Q: The target is a DUF6483 family protein from Neglectibacter, with this sequence: MNGLLTEDYIIRMIHDMVRLLSKILGKQYEQPYGTYEASEIKHSSGLGFPECLYQLADQGEIGRAEDMLFEELDFSDIENLSIALNFYTYLNTFSDDRLEACSFSRDEVLDGLRDCAEEFGVDTALLDAFHD

The starting minibinder is: EGIEIELDDGSTVEIEYDPEEDDYILIFYLNSADGGRVIVAFILRLKGKSLEEVIAIVKDNLDAFVEVAAKKAGIDAEELKKEILEKLQ

In silico complex, binder last:
């Protein structure tokens, strides 16, 4: 039987997963973790991917943003993992109340990040190796 | 700060200290049986321990780590373990 997970615990797990994936990406490309470039403002007729993800999330449509992420991302190029890292890092800044208002949850942020990494072929065993 | 072991097939195993989190990460970068790469990582959460102490703990628990990593890569766990132990000497 599992006790209630605190929001601090899951927030930390998401942070740790981002940290781990950033180190893997940096070794592959020798770039530091996750500098998300502020979006290039496109013509007012529309935002391009990935900038549109943030507009959807800000409008409370996190599920649609996540669907678009998985539909539009080119998983054959590991460099694109940084787009997912930046997006889930952004979602992780939302309070639990804000996520709930968007029909989403902290657990779904963690699950989405893990699923996205697996699509890139990064199989992470995020185990708490005990010790005192 | 850390240690990196390069295996004969170009795979690597490393233990890396993260000063921001004051903990260690154990990372396997393995060539998989089907020709790709598999990355398996463990956050060790061994706050306050030296790298030497962490290496000893990893060696003492190597079977558990290797079993998970080898299964993910589709490779032989005993061969992976044997090579890691040889390189750690």
């Amino acid at each position: 039987m599992n006790g209630l997970l605190t929001e601090d615990y899951i927030i930390r797990m998401i942070h740790d997963m981002v940290r781990l994936l950033s180190k893997i990406l940096g070794k592959q490309y020798e770039q530091p973790y996750g500098t998300y470039e502020a979006s290039e403002i496109k013509h007012s007729s529309g935002l391009g991917f990935p900038e549109c993800l943030y507009q959807l999330a800000d409008q409370g449509e996190i599920g649609r943003a996540e669907d678009m992420l998985f539909e539009e991302l080119d998983f054959s190029d590991i460099e694109n993992l940084s787009i997912a890292l930046n997006f889930y890092t952004y979602l992780n800044t939302f309070s639990d109340d804000r996520l709930e208002a968007c029909s989403f949850s902290r657990d779904e942020v963690l699950d989405g990040l893990r699923d996205c990494a697996e699509e890139f072929g990064v199989d992470t065993a995020l185990l708490d190796a005990f010790h005192d | 700060e850390g240690i990196e072991i390069e295996l004969d097939d170009g795979s690597t195993v490393e233990i890396e200290y993260d000063p921001e989190e004051d903990d260690y990460i154990l990372i396997f970068y393995l060539n998989s049986a089907d020709g790709g790469r598999v990355i398996v990582a463990f956050i060790l959460r061994l706050k306050g321990k030296s790298l030497e102490e962490v290496i000893a703990i990893v060696k003492d628990n190597l079977d558990a780590f290797v079993e998970v990593a080898a299964k993910k890569a589709g490779i032989d766990a005993e061969e992976l373990k044997k090579e890691i132990l040889e390189k750690l000497q």

A: The target–binder complexes discussed here are computer models, so every binding outcome is a prediction rather than a measurement.

Q: What happens with glutamate 16 to tryptophan and leucine 46 to threonine in the binder?

A: This variant is expected to bind about as well as the start, which remains the baseline. Trp16, on strand 2, rests against target Lys23, which the glutamate only grazed. However, binder Ile25 loses that lysine, and Thr46 gives up the leucine's contact with target Phe130. The gain and losses may cancel.

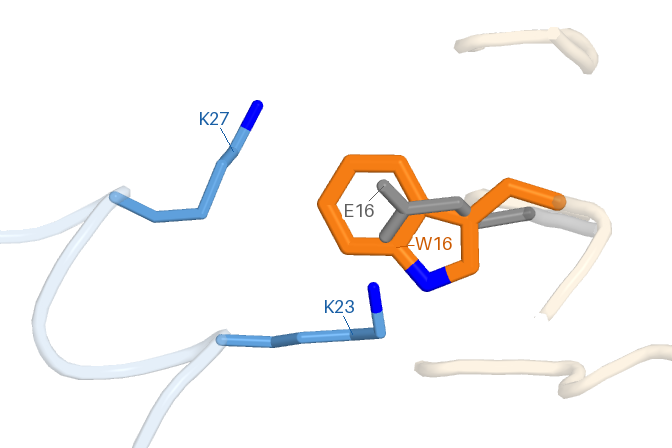
Glutamate 16 to tryptophan near target Lys23 and Lys27, with the old side chain gray, the new one orange and target residues blue. Dashes in these pictures mark polar contacts in a single prediction; the text follows the consensus of the predictions, so the two can differ.

Q: What about isoleucine 43 to leucine with leucine 46 to aspartate?

A: A weaker binder is expected, with no reliable placement on the target. In the baseline, Ile43 on strand 4 meets target Asp16 and Leu126 and forms a backbone hydrogen bond with Ala129, while loop residue Leu46 covers target Phe130. Leucine may suit the strand less well, or aspartate may be unwelcome beside an aromatic ring.

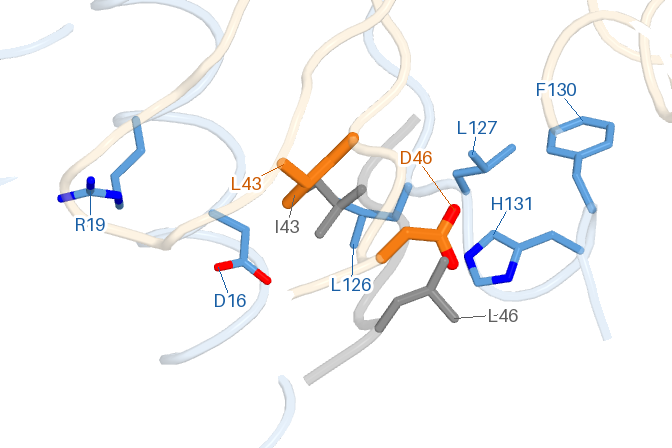
Isoleucine 43 to leucine and leucine 46 to aspartate, with target Asp16, Leu126 and Phe130 among the residues drawn.

Q: And phenylalanine 42 to alanine?

A: Predicted binding is essentially unchanged, so the baseline stays. The ring on strand 4 lay against target Ala125 and Leu127. Alanine touches Leu126 instead, and binder Ile43 takes over the Leu127 contact. The ring appears dispensable.

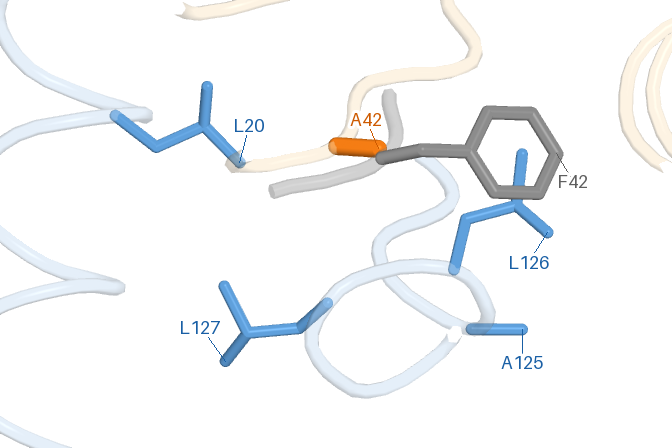
Phenylalanine 42 to alanine beside target Ala125, Leu126 and Leu127.

Q: How does isoleucine 25 to proline fare with arginine 45 to tyrosine?

A: It is expected to be a weaker binder, and its position on the target is uncertain. Binder Ile25 leaned on target Lys23, and Arg45 formed salt bridges with target Asp16 and Asp128. Proline could disrupt strand 3, while tyrosine lacks the charge for those bridges. Either could be responsible.

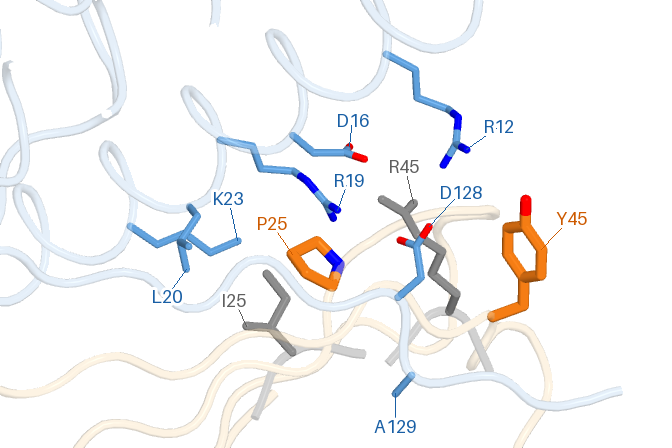
Isoleucine 25 to proline and arginine 45 to tyrosine, laid onto the baseline pose near target Asp16, Lys23 and Asp128.

Q: What of alanine 41 to valine with arginine 45 to serine?

A: The prediction is a weaker binder with no settled docking arrangement. Binder Ala41, on strand 4, sits against target Leu20, where valine may be too bulky. Serine also removes the loop's pairing with the target's aspartates, so the cause remains open.

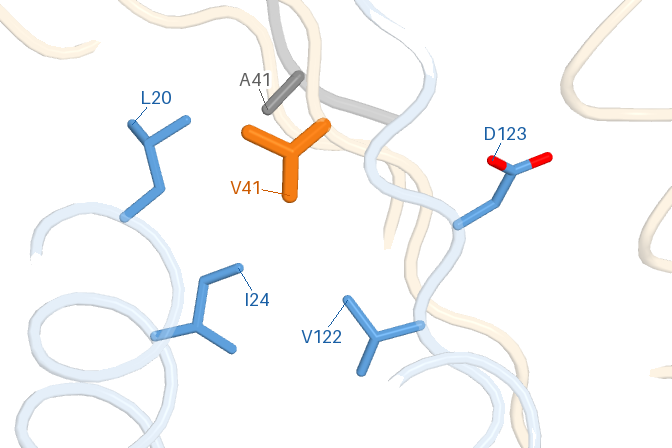
Alanine 41 to valine near target Leu20 and Ile24.

Q: And alanine 41 to glutamate with phenylalanine 65 to isoleucine?

A: This pair is expected to make a weaker binder, without a dependable modelled complex. Glutamate would bring a charge up to hydrophobic target Leu20, and isoleucine removes the helix ring that met target Ala129. Binder position 41 may need to stay small, though neither substitution there comes alone.

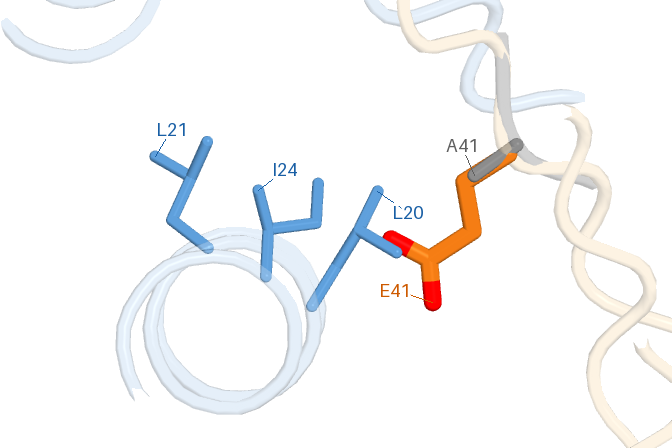
Alanine 41 to glutamate, laid onto the baseline pose near target Leu20, Leu21 and Ile24.

Q: What does leucine 44 to proline do?

A: We expect a weaker binder, whose placement cannot be trusted. Binder Leu44 only brushed target Ala129 and Phe130, so the backbone is the likelier explanation. Proline lacks an amide hydrogen and could distort strand 4 right beside Ile43's hydrogen bond to the target.

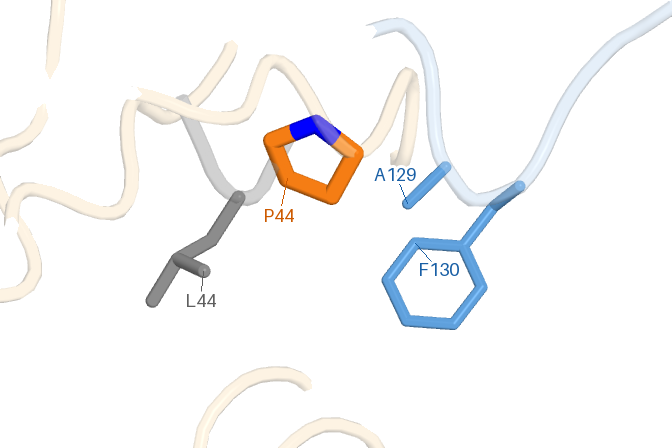
Leucine 44 to proline beside target Ala129 and Phe130.

Q: And isoleucine 57 to leucine?

A: Expected strength stays about level, and the start is still the baseline. Ile57, in the binder's helix, had no lasting target contact, and leucine only just reaches target Phe130. Binder Ile27 also replaces Ile25 against target Lys23, apparently an even trade.

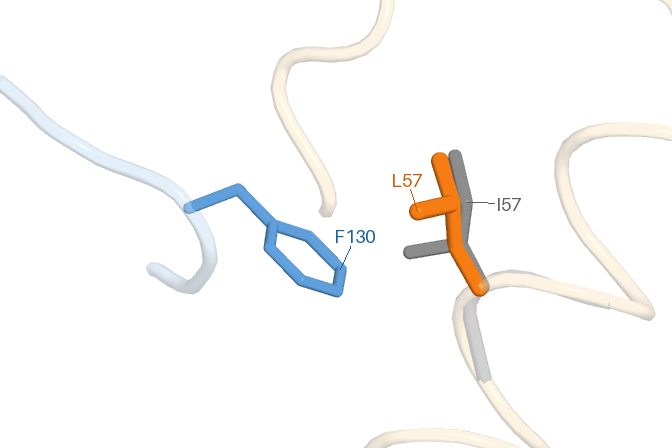
Isoleucine 57 to leucine near target Phe130, with the old binder laid onto the new pose.

Q: What about phenylalanine 42 to threonine?

A: This variant is expected to be a much stronger binder and becomes the baseline. Where the ring lay against target Ala125 and Leu127, threonine nestles against Leu126 and hydrogen bonds to the backbone of Leu127. The binder shifts, forming salt bridges from its Asp18 to target Lys23 and its Glu21 to target Arg19, while those from its Asp23 to target Arg19 and its Arg45 to target Asp128 break. Since alanine made little difference, the benefit probably comes from threonine's hydroxyl and strand-friendly branching more than from removing the ring.

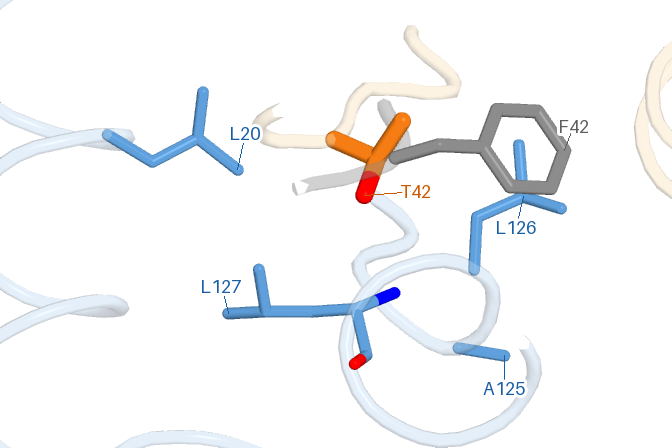
Phenylalanine 42 to threonine beside target Ala125, Leu126 and Leu127.

Q: How does valine 40 to isoleucine compare with that baseline?

A: It is expected to be a weaker binder. Both side chains touch target Leu126 from strand 4, but binder Asp18 now loses target Lys23, and binder Ile27 loses target Lys27. The extra carbon may nudge the sheet out of position.

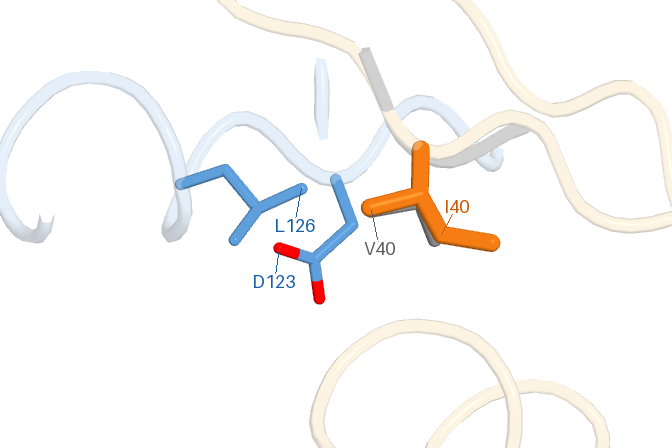
Valine 40 to isoleucine near target Asp123 and Leu126.

Q: And tyrosine 29 to serine?

A: The models predict a weaker binder. Tyr29, on strand 3, skimmed target Lys27 and Gln28, and serine keeps neither contact. Such light contacts hardly explain the result; the ring may also support the binder's own sheet.

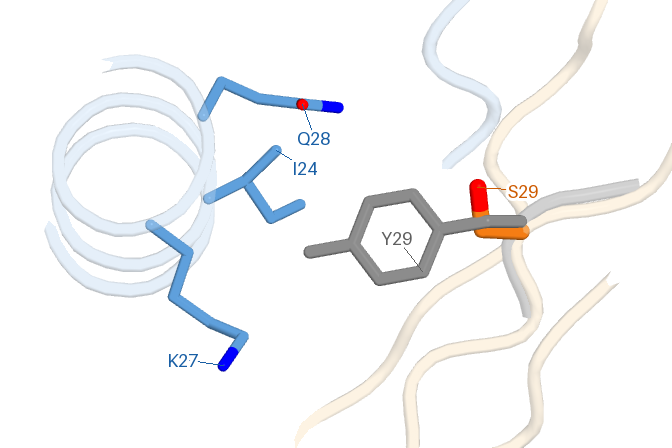
Tyrosine 29 to serine near target Ile24, Lys27 and Gln28.

Q: What follows from isoleucine 27 to leucine with valine 38 to threonine?

A: A weaker binder is the expectation. Leu27 on strand 3 loses isoleucine's contact with target Lys27, and Thr38 on strand 4 loses valine's faint touch on target Gly121. Salt bridges also rearrange: binder Glu16 moves from target Lys27 to Lys23, which binder Asp18 releases. Neither substitution can be singled out.

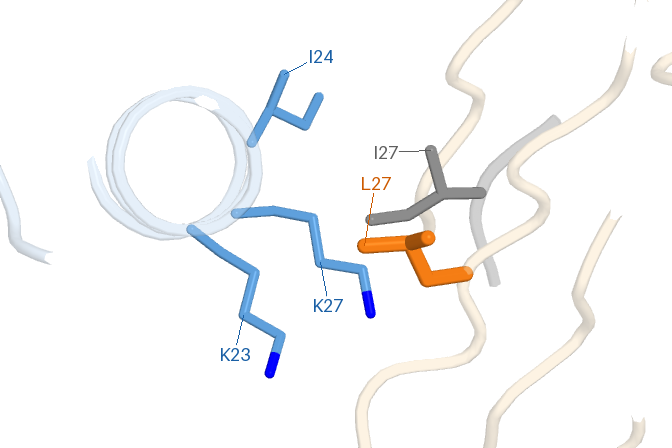
Isoleucine 27 to leucine near target Lys23, Ile24 and Lys27.

Q: What about isoleucine 25 to phenylalanine with alanine 64 to phenylalanine?

A: Together they are expected to give a far stronger binder, and both join Thr42 in the baseline. Binder Ile25 met target Leu20, whereas Phe25 spans Arg19, Leu20 and Lys23 on the same helix. In the binder's helix, Ala64 scarcely reached target Leu126 and Phe130, while Phe64 sits against both and Ala129. Binder Glu14 and Glu16 also replace Asp18 in pairing with target Lys23. The rings plausibly bury more nonpolar surface, including the carbon stems of arginine and lysine, but their separate shares are unknown.

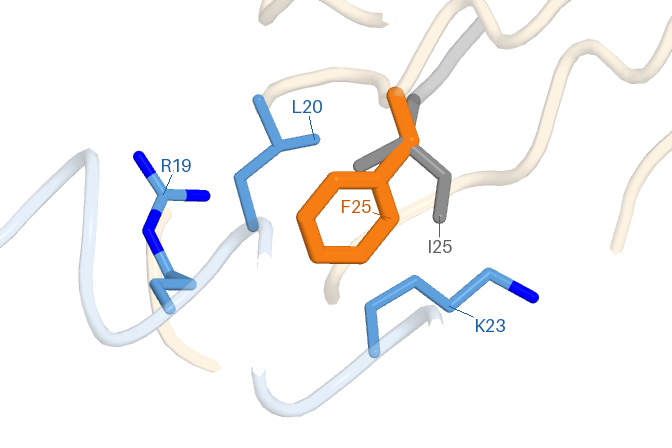
Isoleucine 25 to phenylalanine beside target Arg19, Leu20 and Lys23.

Q: And arginine 45 to lysine?

A: That is expected to be a weaker binder than the baseline. Binder Arg45 lay against target Arg12 despite their like charges, paired with Asp16 and hydrogen bonded to the Leu127 backbone. Lysine keeps the salt bridge but otherwise bonds to target His131, and binder Asp23, Phe25 and Ile43 lose target Arg19. Charge alone seems insufficient; arginine's broad, flat tip may bridge this site better.

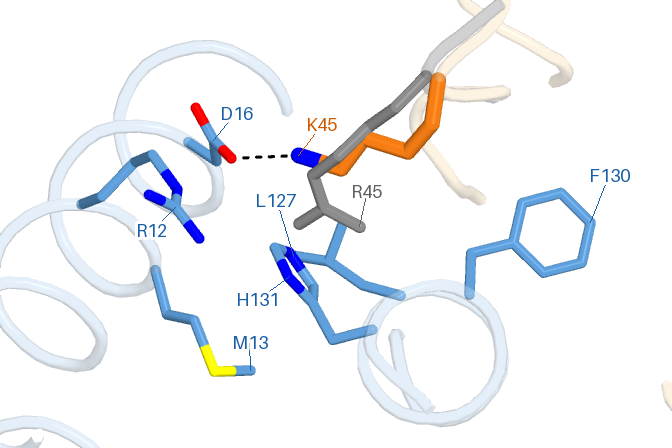
Arginine 45 to lysine among target Arg12, Asp16, Leu127 and His131.

Q: How does glutamate 21 to leucine fare with threonine 42 to tyrosine?

A: A much weaker binder is expected. Leu21, in a binder loop, keeps glutamate's contact with target Arg19 and adds target Asp16. Tyr42 lies against target Ala125 and Leu127, as phenylalanine did, and loses threonine's hydrogen bonds to the backbone of Leu126 and Leu127. That loss is the likelier cause, given the earlier variants at 42, although Leu21 may contribute.

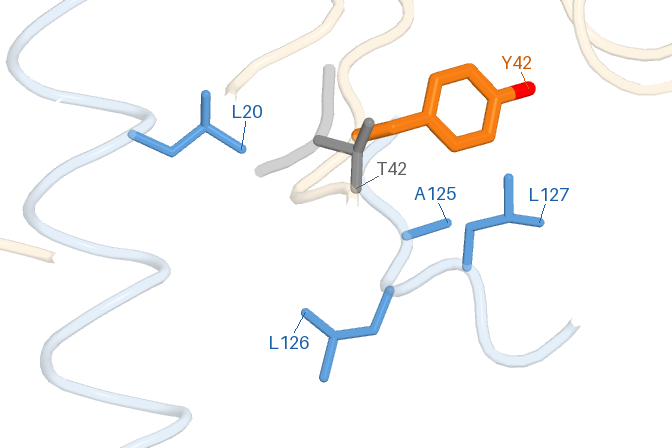
Threonine 42 to tyrosine beside target Ala125, Leu126 and Leu127.

Q: And isoleucine 27 to leucine with arginine 45 to lysine?

A: The expectation is a weaker binder, so the baseline holds. Binder Leu27 touches target Ile24 instead of Leu20 and Lys23. Lys45 retains target Asp16 and meets Phe130 and His131, but again lacks the bond to the Leu127 backbone. Lysine is already unfavorable alone, so leucine's effect is unclear.

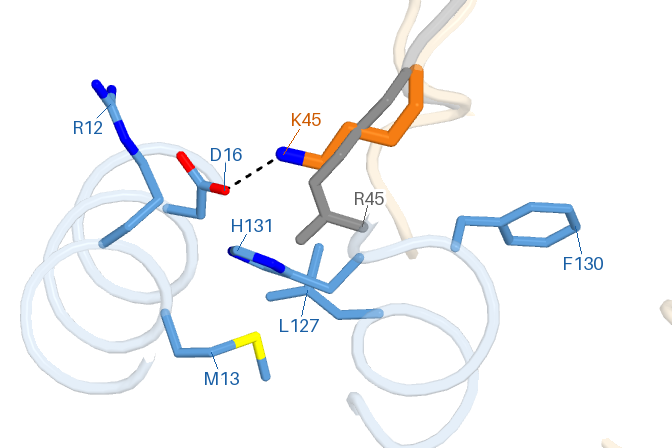
Arginine 45 to lysine near target Asp16, Leu127, Phe130 and His131.

Q: Which design comes out best overall?

A: The one carrying phenylalanine 42 to threonine, isoleucine 25 to phenylalanine and alanine 64 to phenylalanine. It is expected to be a far stronger binder than the start, with a confidently modelled interface.

Its sequence is: EGIEIELDDGSTVEIEYDPEEDDYFLIFYLNSADGGRVIVATILRLKGKSLEEVIAIVKDNLDFFVEVAAKKAGIDAEELKKEILEKLQ

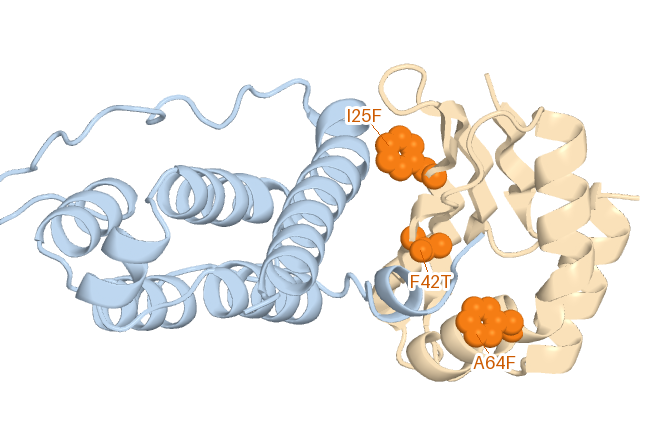
The whole final complex, with the target pale blue, the binder pale orange and side chains that differ from the start as orange spheres.

Q: What does this target want from a binder?

A: The predictions favor an intact strand 4, with binder Ile39 and Ala41 making backbone hydrogen bonds to the target's Gly121–Asp123 loop. Position 42 is best served by threonine, compact and able to bond to the backbone of target Leu126 and Leu127.

They also favor nonpolar cover on either side. Binder Phe25, Ile27, Ala41 and Ile43 gather around target Leu20, while binder Phe64, Phe65 and Val68 cover the patch around target Leu126 and Phe130. Acidic binder residues at 14, 16, 18 and 23 complement target Arg19, Lys23 and Lys27, and arginine at binder position 45 links target Asp16 to the Leu127 backbone.

The models argue against proline at binder position 44, aromatic rings at 42, isoleucine at 40, serine at 29 and lysine at 45. Larger residues at 41, proline at 25 and leucine at 27 or 43 also look risky, though that evidence comes only from paired substitutions.